Designing a minibinder for a Desulfonauticus pyrophosphokinase

The target is 2-amino-4-hydroxy-6-hydroxymethyldihydropteridine pyrophosphokinase from Desulfonauticus.

Target sequence: MEFSYQPSYLSLYIGLGSNLGKSILYLKNAKKRLCSLRFLIFVKESKIYWTEPQEKLNQPWFANQVLKFYVPAHIDPKNLLKFTSKIEQEMGRVRKEKYGPRTIDIDILIYGNKILNDSKLFLPHPKITKRAFVLIPLQEIEPNIKLFDQPIVFYLNQLDYKLLGKKIWQKNY

Starting binder: MSEEERIERAADLKAFISMAKEAREAFEKYGGDVEHPEERFIKKYLEMKKELKSIKDPEEREKRIEEIMEEAKKLEN

Predicted starting complex, target first:
Amino acid sequence: MEFSYQPSYLSLYIGLGSNLGKSILYLKNAKKRLCSLRFLIFVKESKIYWTEPQEKLNQPWFANQVLKFYVPAHIDPKNLLKFTSKIEQEMGRVRKEKYGPRTIDIDILIYGNKILNDSKLFLPHPKITKRAFVLIPLQEIEPNIKLFDQPIVFYLNQLDYKLLGKKIWQKNY
Amino acid sequence: MSEEERIERAADLKAFISMAKEAREAFEKYGGDVEHPEERFIKKYLEMKKELKSIKDPEEREKRIEEIMEEAKKLEN
């Protein structure tokens, strides 16, 4: 084995969310489309968590999941955003509701060690430390990950949330 | 970039391309993942590096390196 060799690929974390219709099916379809991208290697996924809607209790719960991929370092995060936005658009066009919610949200959460503060893309995701429905599944698949040099439990302890099984209640996310 | 650095970069990129193909095939066939991806990646890197170094003709070796670099550029397509 070469002692000096370090693979150039980066760890990529993507958040998925859906609160319309067959939400689990939409998560699976989004994963399938992401896995078909030639420049991603699927590594692992969290279980699906269910998040209570903040505004109305009779709305469908959000199904949330975090996926991990490897991506080559030469692939620009903004190019990935182009593909994830296209997937969102294509899956959202299946629903014909006026002002209806999107069938799928695909968020780029973490892209290796890259820090990006662009009008179209922020890395790490600007809400990552404030959302239990991201932090909990992320901790499941990466228990030792640090966000801004702190473990995930540091951020969870600051949130007003409850977790019972796979169900999450959180105020002000 | 030195010839050795070009060989190592091509081997790294080809290892990724090969792993990405295997991961897609595993997903399509079983819905699952590739076991021990880090170990498999290193093995593919070492095999490709050895293959590139075994090409005695420098022009042929460089052609193979450029094919790998071009393949890596096309990953976004």

All structures and changes in binding described here are computed by a model, not measured.

1. What does Asp12→Glu do to the starting binder, our first template? Asp12, in helix 1, hydrogen-bonds to the target's Tyr5 and Ser8 and rests against Tyr5. The variant is expected to be a much weaker binder, and the model cannot place it reliably. The charge is unchanged, so the extra methylene probably spoils the hydrogen-bond geometry.

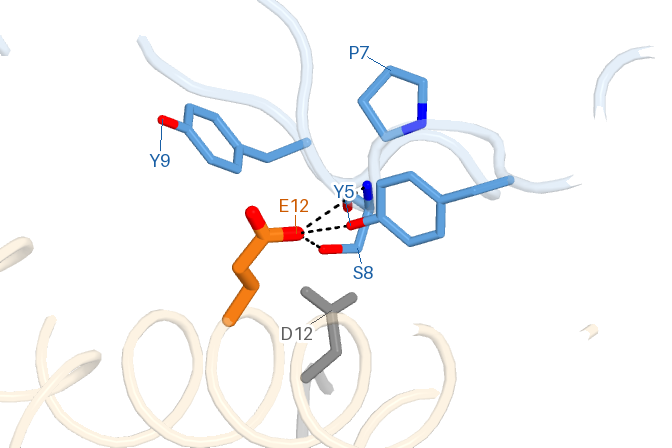
Asp12→Glu near target Tyr5, Pro7, Ser8 and Tyr9, with the old side chain gray, the new one orange and target residues blue. The close-ups each come from a single predicted structure, whose polar contacts are dashed; a bond that most other predictions lack is treated as absent in the text.

2. How does Phe16→Glu/Phe27→Leu fare? In helix 1, Phe16 nestles among target Tyr9, Phe39, Ile41, Tyr70, Val71 and Pro72, while Phe27 lies against target Lys31, Lys32 and Cys35. The pair is predicted to diminish binding sharply, leaving no dependable pose. Burying a charge in a hydrophobic pocket is a plausible cause, though neither replacement is tested alone.

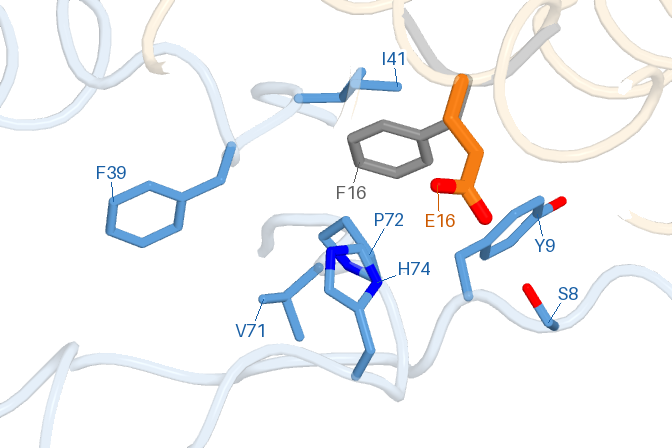
Phe16→Glu overlaid on the earlier pose, near target Tyr9, Phe39, Ile41 and Pro72.

3. What about Phe41→Glu, in helix 2? The binder's ring contacts target Tyr5, Pro7 and Tyr9. This replacement is predicted to be strongly deleterious. No convincing complex emerges, perhaps because a carboxylate gives up water and gains little against these rings.

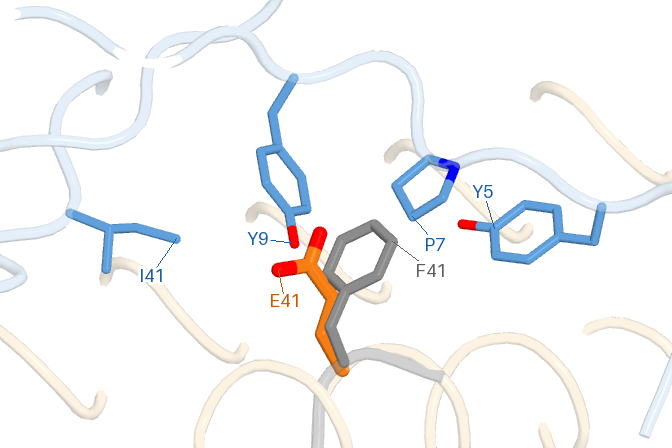
Phe41→Glu overlaid on the earlier pose, beside target Tyr5, Pro7, Tyr9 and Ile41.

4. What follows from Phe27→Arg, where the ring meets target Lys31, Lys32 and Cys35? The modelled interface improves, and this variant becomes the template. Arg27 keeps touching Cys35 and hydrogen-bonds to its backbone, while binder Glu38 settles against target Tyr70. A flexible side chain with a polar tip may suit this partly polar helix surface better than a ring.

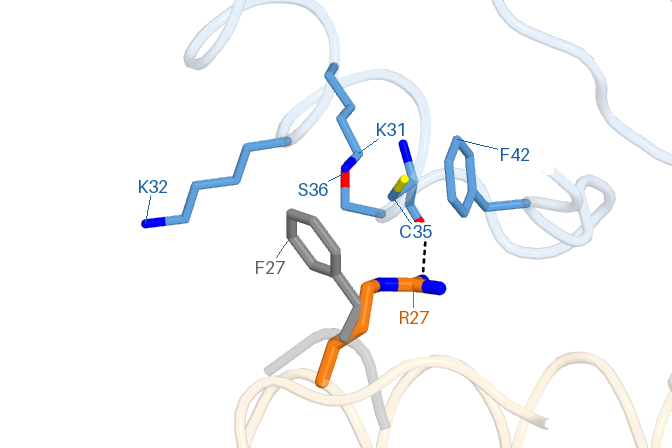
Phe27→Arg beside target Lys31, Lys32, Cys35 and Ser36.

5. How does Phe16→Tyr/Glu38→Arg compare? Phe16 fills the hydrophobic pocket, and Glu38, in helix 2, touches and hydrogen-bonds to target Tyr70. The combination is predicted to be neutral, so the template stays. Tyr16 keeps the packing and adds hydrogen bonds to the backbone of target Phe39 and Tyr70, while Arg38 turns to target Gln6 and Pro7. Binder Arg24 and Leu75 lose their packing against target Arg38, so gains and losses may cancel.

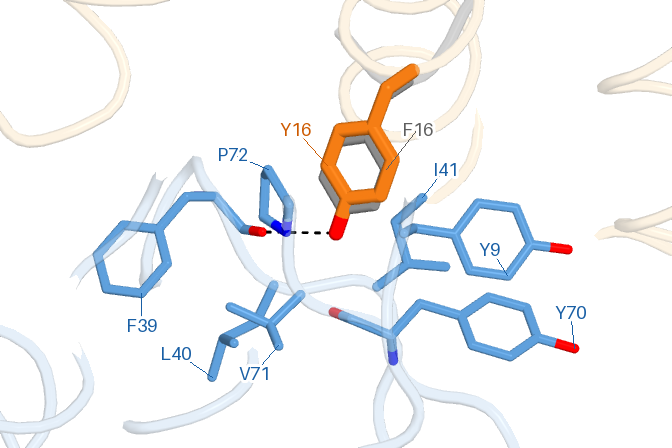
Phe16→Tyr among target Tyr9, Phe39, Ile41 and Tyr70.

6. What is the effect of Met19→Glu/Lys74→Arg? Met19, in helix 1, only grazes target Ile41, and Lys74, in helix 3, only grazes target Arg38. Together the replacements are predicted to boost binding, and both enter the template. Glu19 rests on Ile41, and the backbone of Arg74 hydrogen-bonds to Arg38. Binder Asp33 also gains a salt bridge with target Lys31, though it nears the like-charged target Glu45. A small reseating may be responsible, but neither replacement can be credited separately.

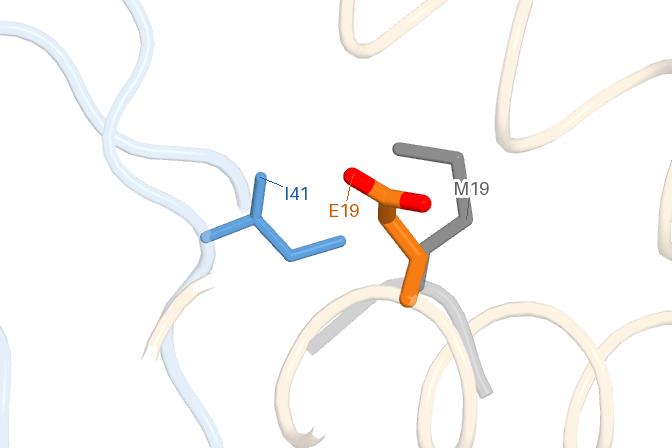
Met19→Glu next to target Ile41.

7. What happens with Glu19→Phe/Leu75→Val? Glu19 leans on target Ile41, and Leu75, in helix 3, on target Arg38 and Phe39. By the model, this variant is far less likely to bind, and its position is uncertain. The ring might crowd the interface, or valine might fall short of the target and weaken the helix.

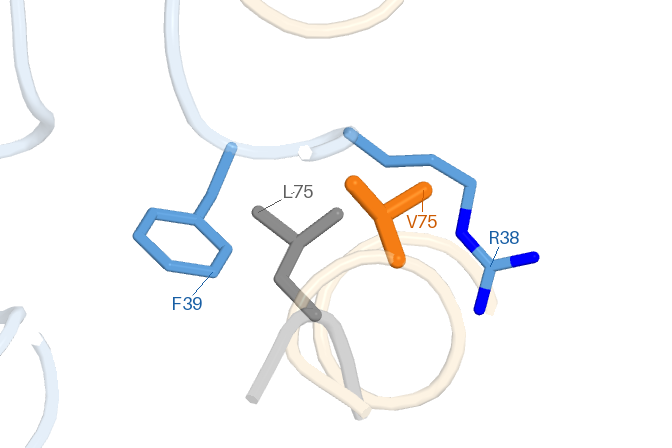
Leu75→Val beside target Arg38 and Phe39.

8. Where does Phe16→Trp/Arg74→Glu lead? Phe16 occupies the pocket, now also touching target Leu40, and the backbone of Arg74 bonds to target Arg38. The modelled interface deteriorates severely, with no trustworthy pose. Tryptophan may be too bulky, but the charge reversal could also contribute.

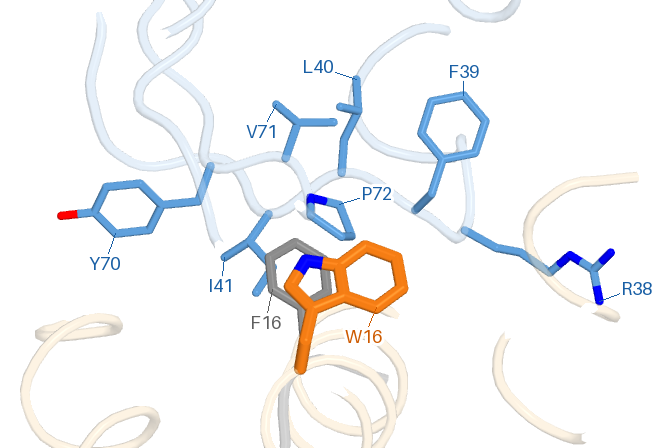
Phe16→Trp among target Phe39, Leu40, Ile41, Tyr70 and Pro72.

9. How does the binder respond to Pro37→Phe/Glu76→His? Pro37, in helix 2, skims target Ile41, Phe42 and Val43. Glu76, in helix 3, touches target Ile75 and hydrogen-bonds to target Asn79. The variant is expected to be a weaker binder and is set aside. Phe37 meets target Tyr9, Ile41 and Tyr70, and His76 meets target Phe39, Ile75 and Phe83. The Asn79 bond disappears, however, and helix 1 loses some packing, which may outweigh these additions.

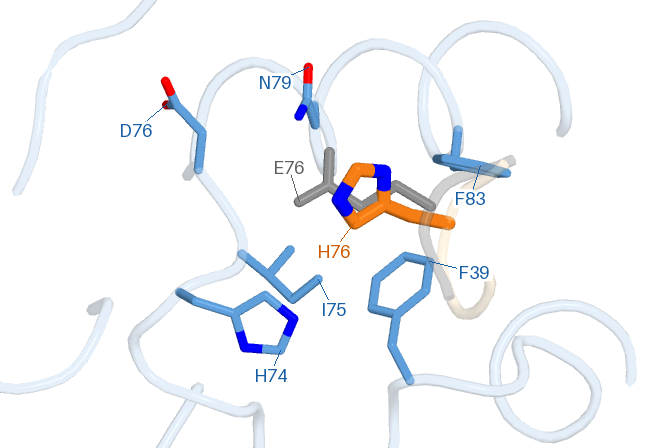
Glu76→His near target Phe39, Ile75, Asn79 and Phe83.

10. What does the reversal Arg27→Phe do now? Arg27 lies against target Cys35. Restoring the ring is predicted to diminish binding greatly. Phe27 touches target Lys32 and Cys35, while Phe16 loses target Leu40. These shifts hardly explain so large an effect, but its direction agrees with variant 4.

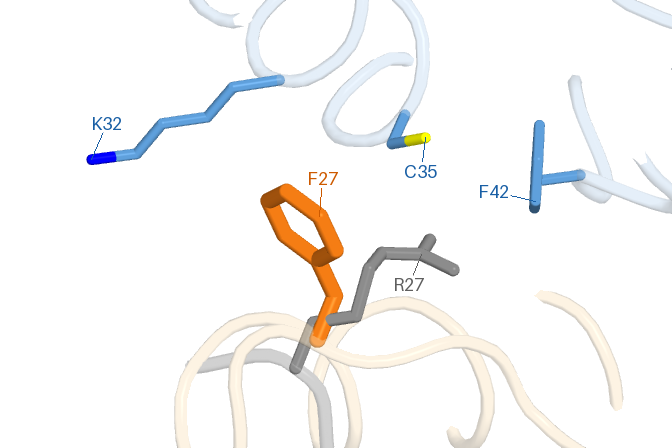
Arg27→Phe near target Lys32, Cys35 and Phe42.

11. What comes of Asp33→Ala, in the loop after helix 1? Asp33 pairs with target Lys31, touches target Phe42 and sits near target Glu45. The replacement is predicted to be highly deleterious. Alanine retains only the Phe42 contact, suggesting that the salt bridge is worth more than relief from repulsion by Glu45.

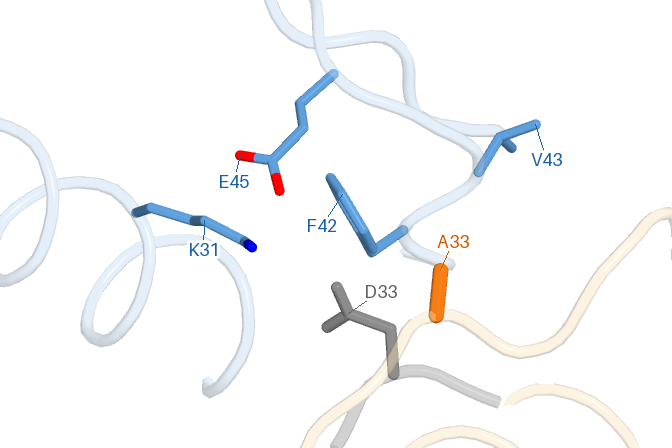
Asp33→Ala near target Lys31, Phe42 and Glu45.

12. How does Phe16→Tyr behave alone, in the pocket spanning target Tyr9, Phe39 to Ile41 and Tyr70 to Pro72? This time the modelled interface deteriorates markedly. Tyr16 hydrogen-bonds to the backbone of target Phe39, Ile41, Tyr70 and Val71 but loses packing on Phe39 and Leu40. Burying the hydroxyl may carry a cost, one that the accompanying Glu38→Arg or the different template could have masked in variant 5.

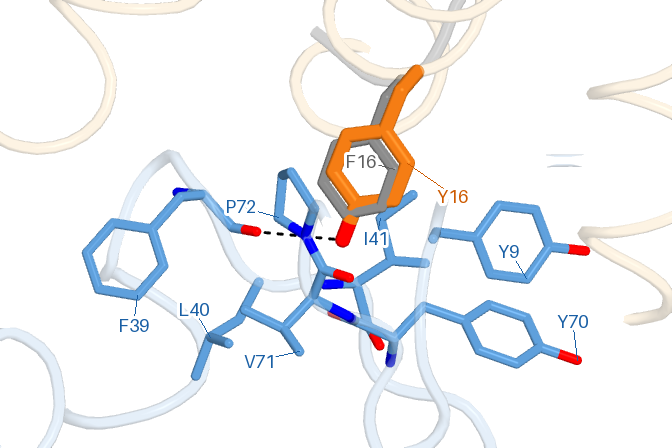
Phe16→Tyr among target Phe39, Leu40, Ile41, Tyr70 and Val71.

13. Does Glu28→Lys matter? Glu28, in helix 1, has no lasting contact with the target. Binding is predicted to be essentially unchanged, and the template is kept. Lys28 makes no lasting contact either, which probably explains the indifference to charge.

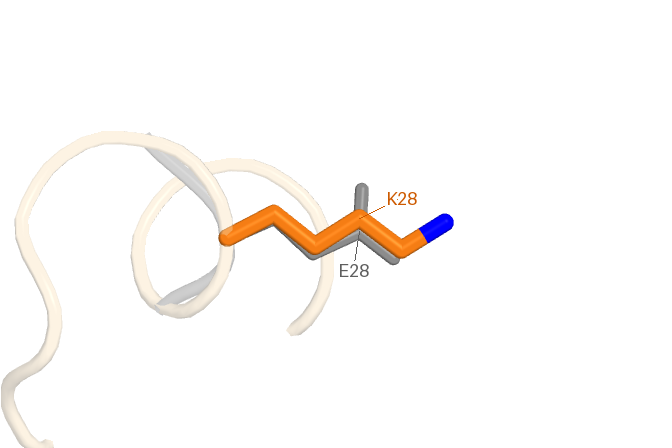
Glu28→Lys, with no target residue close enough to draw.

14. What about Ala20→Val/Glu76→Trp? Ala20, in helix 1, brushes target Arg38, Leu40 and Ile41, while Glu76 engages target Ile75 and Asn79. A much weaker binder is expected, and the model settles on no reliable arrangement. Added bulk at either position, or loss of the Asn79 hydrogen bond, could be responsible.

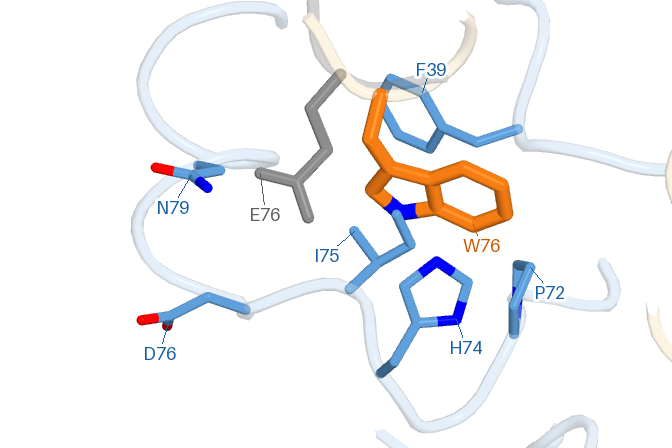
Glu76→Trp overlaid on the earlier pose, near target Phe39, Ile75 and Asn79.

15. What does Phe41→Ile do where the ring meets target Tyr5, Pro7 and Tyr9? It is predicted to be beneficial and joins the template. The new isoleucine contacts target Tyr9 and Ile41. Binder Ala20 and Pro37 now also pack against target Ile41, and Pro37 against target Val43, although binder Glu38 loses its hydrogen bond to target Tyr70. A smaller side chain that, unlike glutamate, stays hydrophobic may let the helices sit closer.

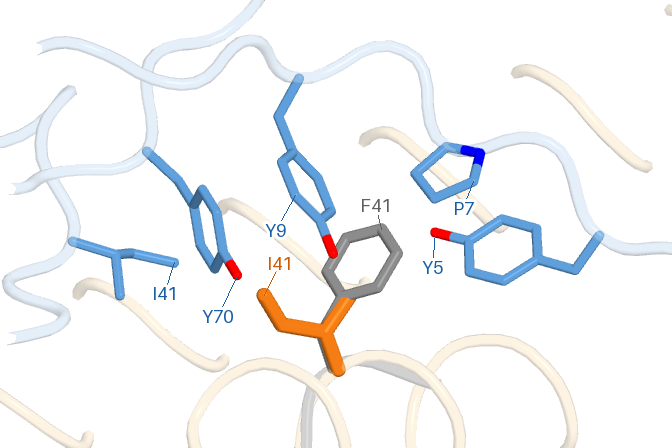
Phe41→Ile beside target Tyr5, Pro7, Tyr9 and Ile41.

16. How does Asp12→Leu fare in place of the hydrogen bonds to target Tyr5 and Ser8? The variant is much less likely to bind, by the model. Leu12 touches target Pro7, Ser8 and Pro72 but makes no hydrogen bonds, and the binder shifts, bringing its Arg9 and Leu13 against target His74. Taken with variant 1, this suggests that both aspartate's length and its polarity matter.

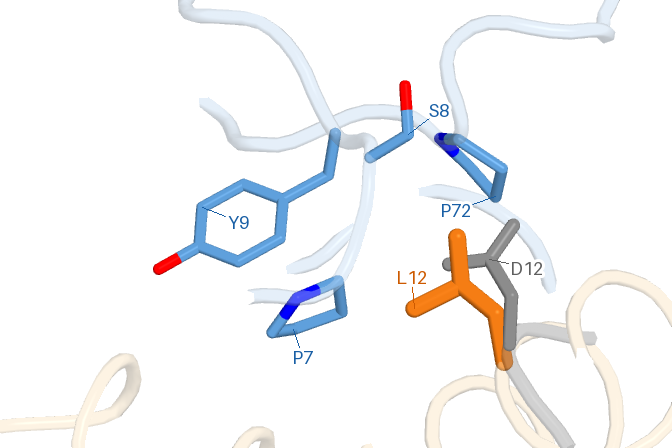
Asp12→Leu near target Pro7, Ser8, Tyr9 and Pro72, with the old binder overlaid on the new pose.

17. What happens with Phe16→Val, at the ring enclosed by target Tyr9, Phe39, Ile41 and Tyr70 to Pro72? It is predicted to diminish binding steeply. Val16 reaches only Tyr9 and Pro72, and the hydrogen bonds from the binder's C-terminal end to target Arg38 and Asn79 vanish. Valine is hydrophobic but probably too small to fill the pocket.

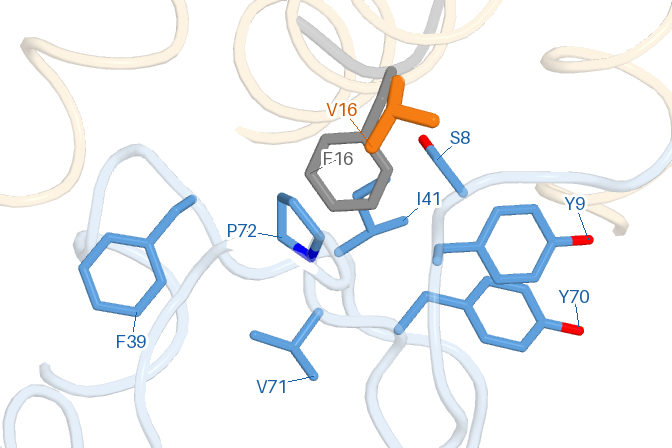
Phe16→Val near target Tyr9, Phe39, Ile41 and Pro72.

The best design is variant 15, carrying Met19→Glu/Phe27→Arg/Phe41→Ile/Lys74→Arg. It is expected to be a much stronger binder than the starting design, and its interface is modelled with confidence.

Final binder: MSEEERIERAADLKAFISEAKEAREAREKYGGDVEHPEERIIKKYLEMKKELKSIKDPEEREKRIEEIMEEAKRLEN

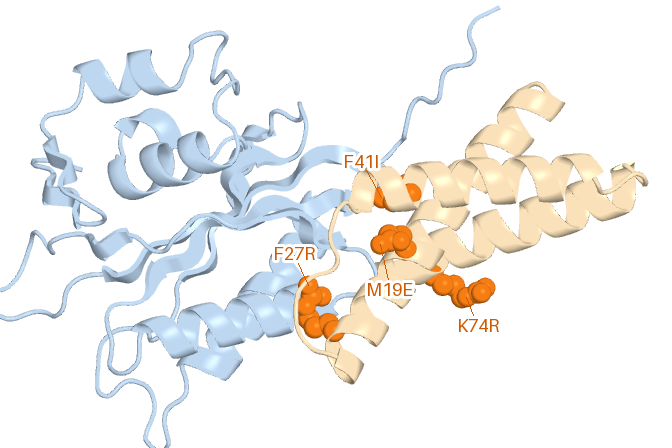
The final complex, with the target pale blue, the binder pale orange and side chains that differ from the start as orange spheres.

What does this target want from a binder? The predictions favor phenylalanine at binder position 16, filling the pocket around target Tyr9, Phe39, Ile41 and Pro72, and aspartate at 12, hydrogen-bonding to target Tyr5 and Ser8. They also favor a compact hydrophobic side chain at 41, against target Tyr9 and Ile41, arginine at 27, beside target Cys35, and aspartate at 33, paired with target Lys31. Glu19 and Arg74 are supported only as a pair, and the case for keeping Ala20, Pro37, Leu75 and Glu76 likewise rests on double replacements.

The predictions argue against lengthening Asp12 or making it nonpolar, shrinking Phe16 or adding only a hydroxyl to it, putting phenylalanine at 27 or an acid at 41, and removing the charge at 33. Here, extra hydrogen bonds or larger rings do not by themselves make a better modelled interface.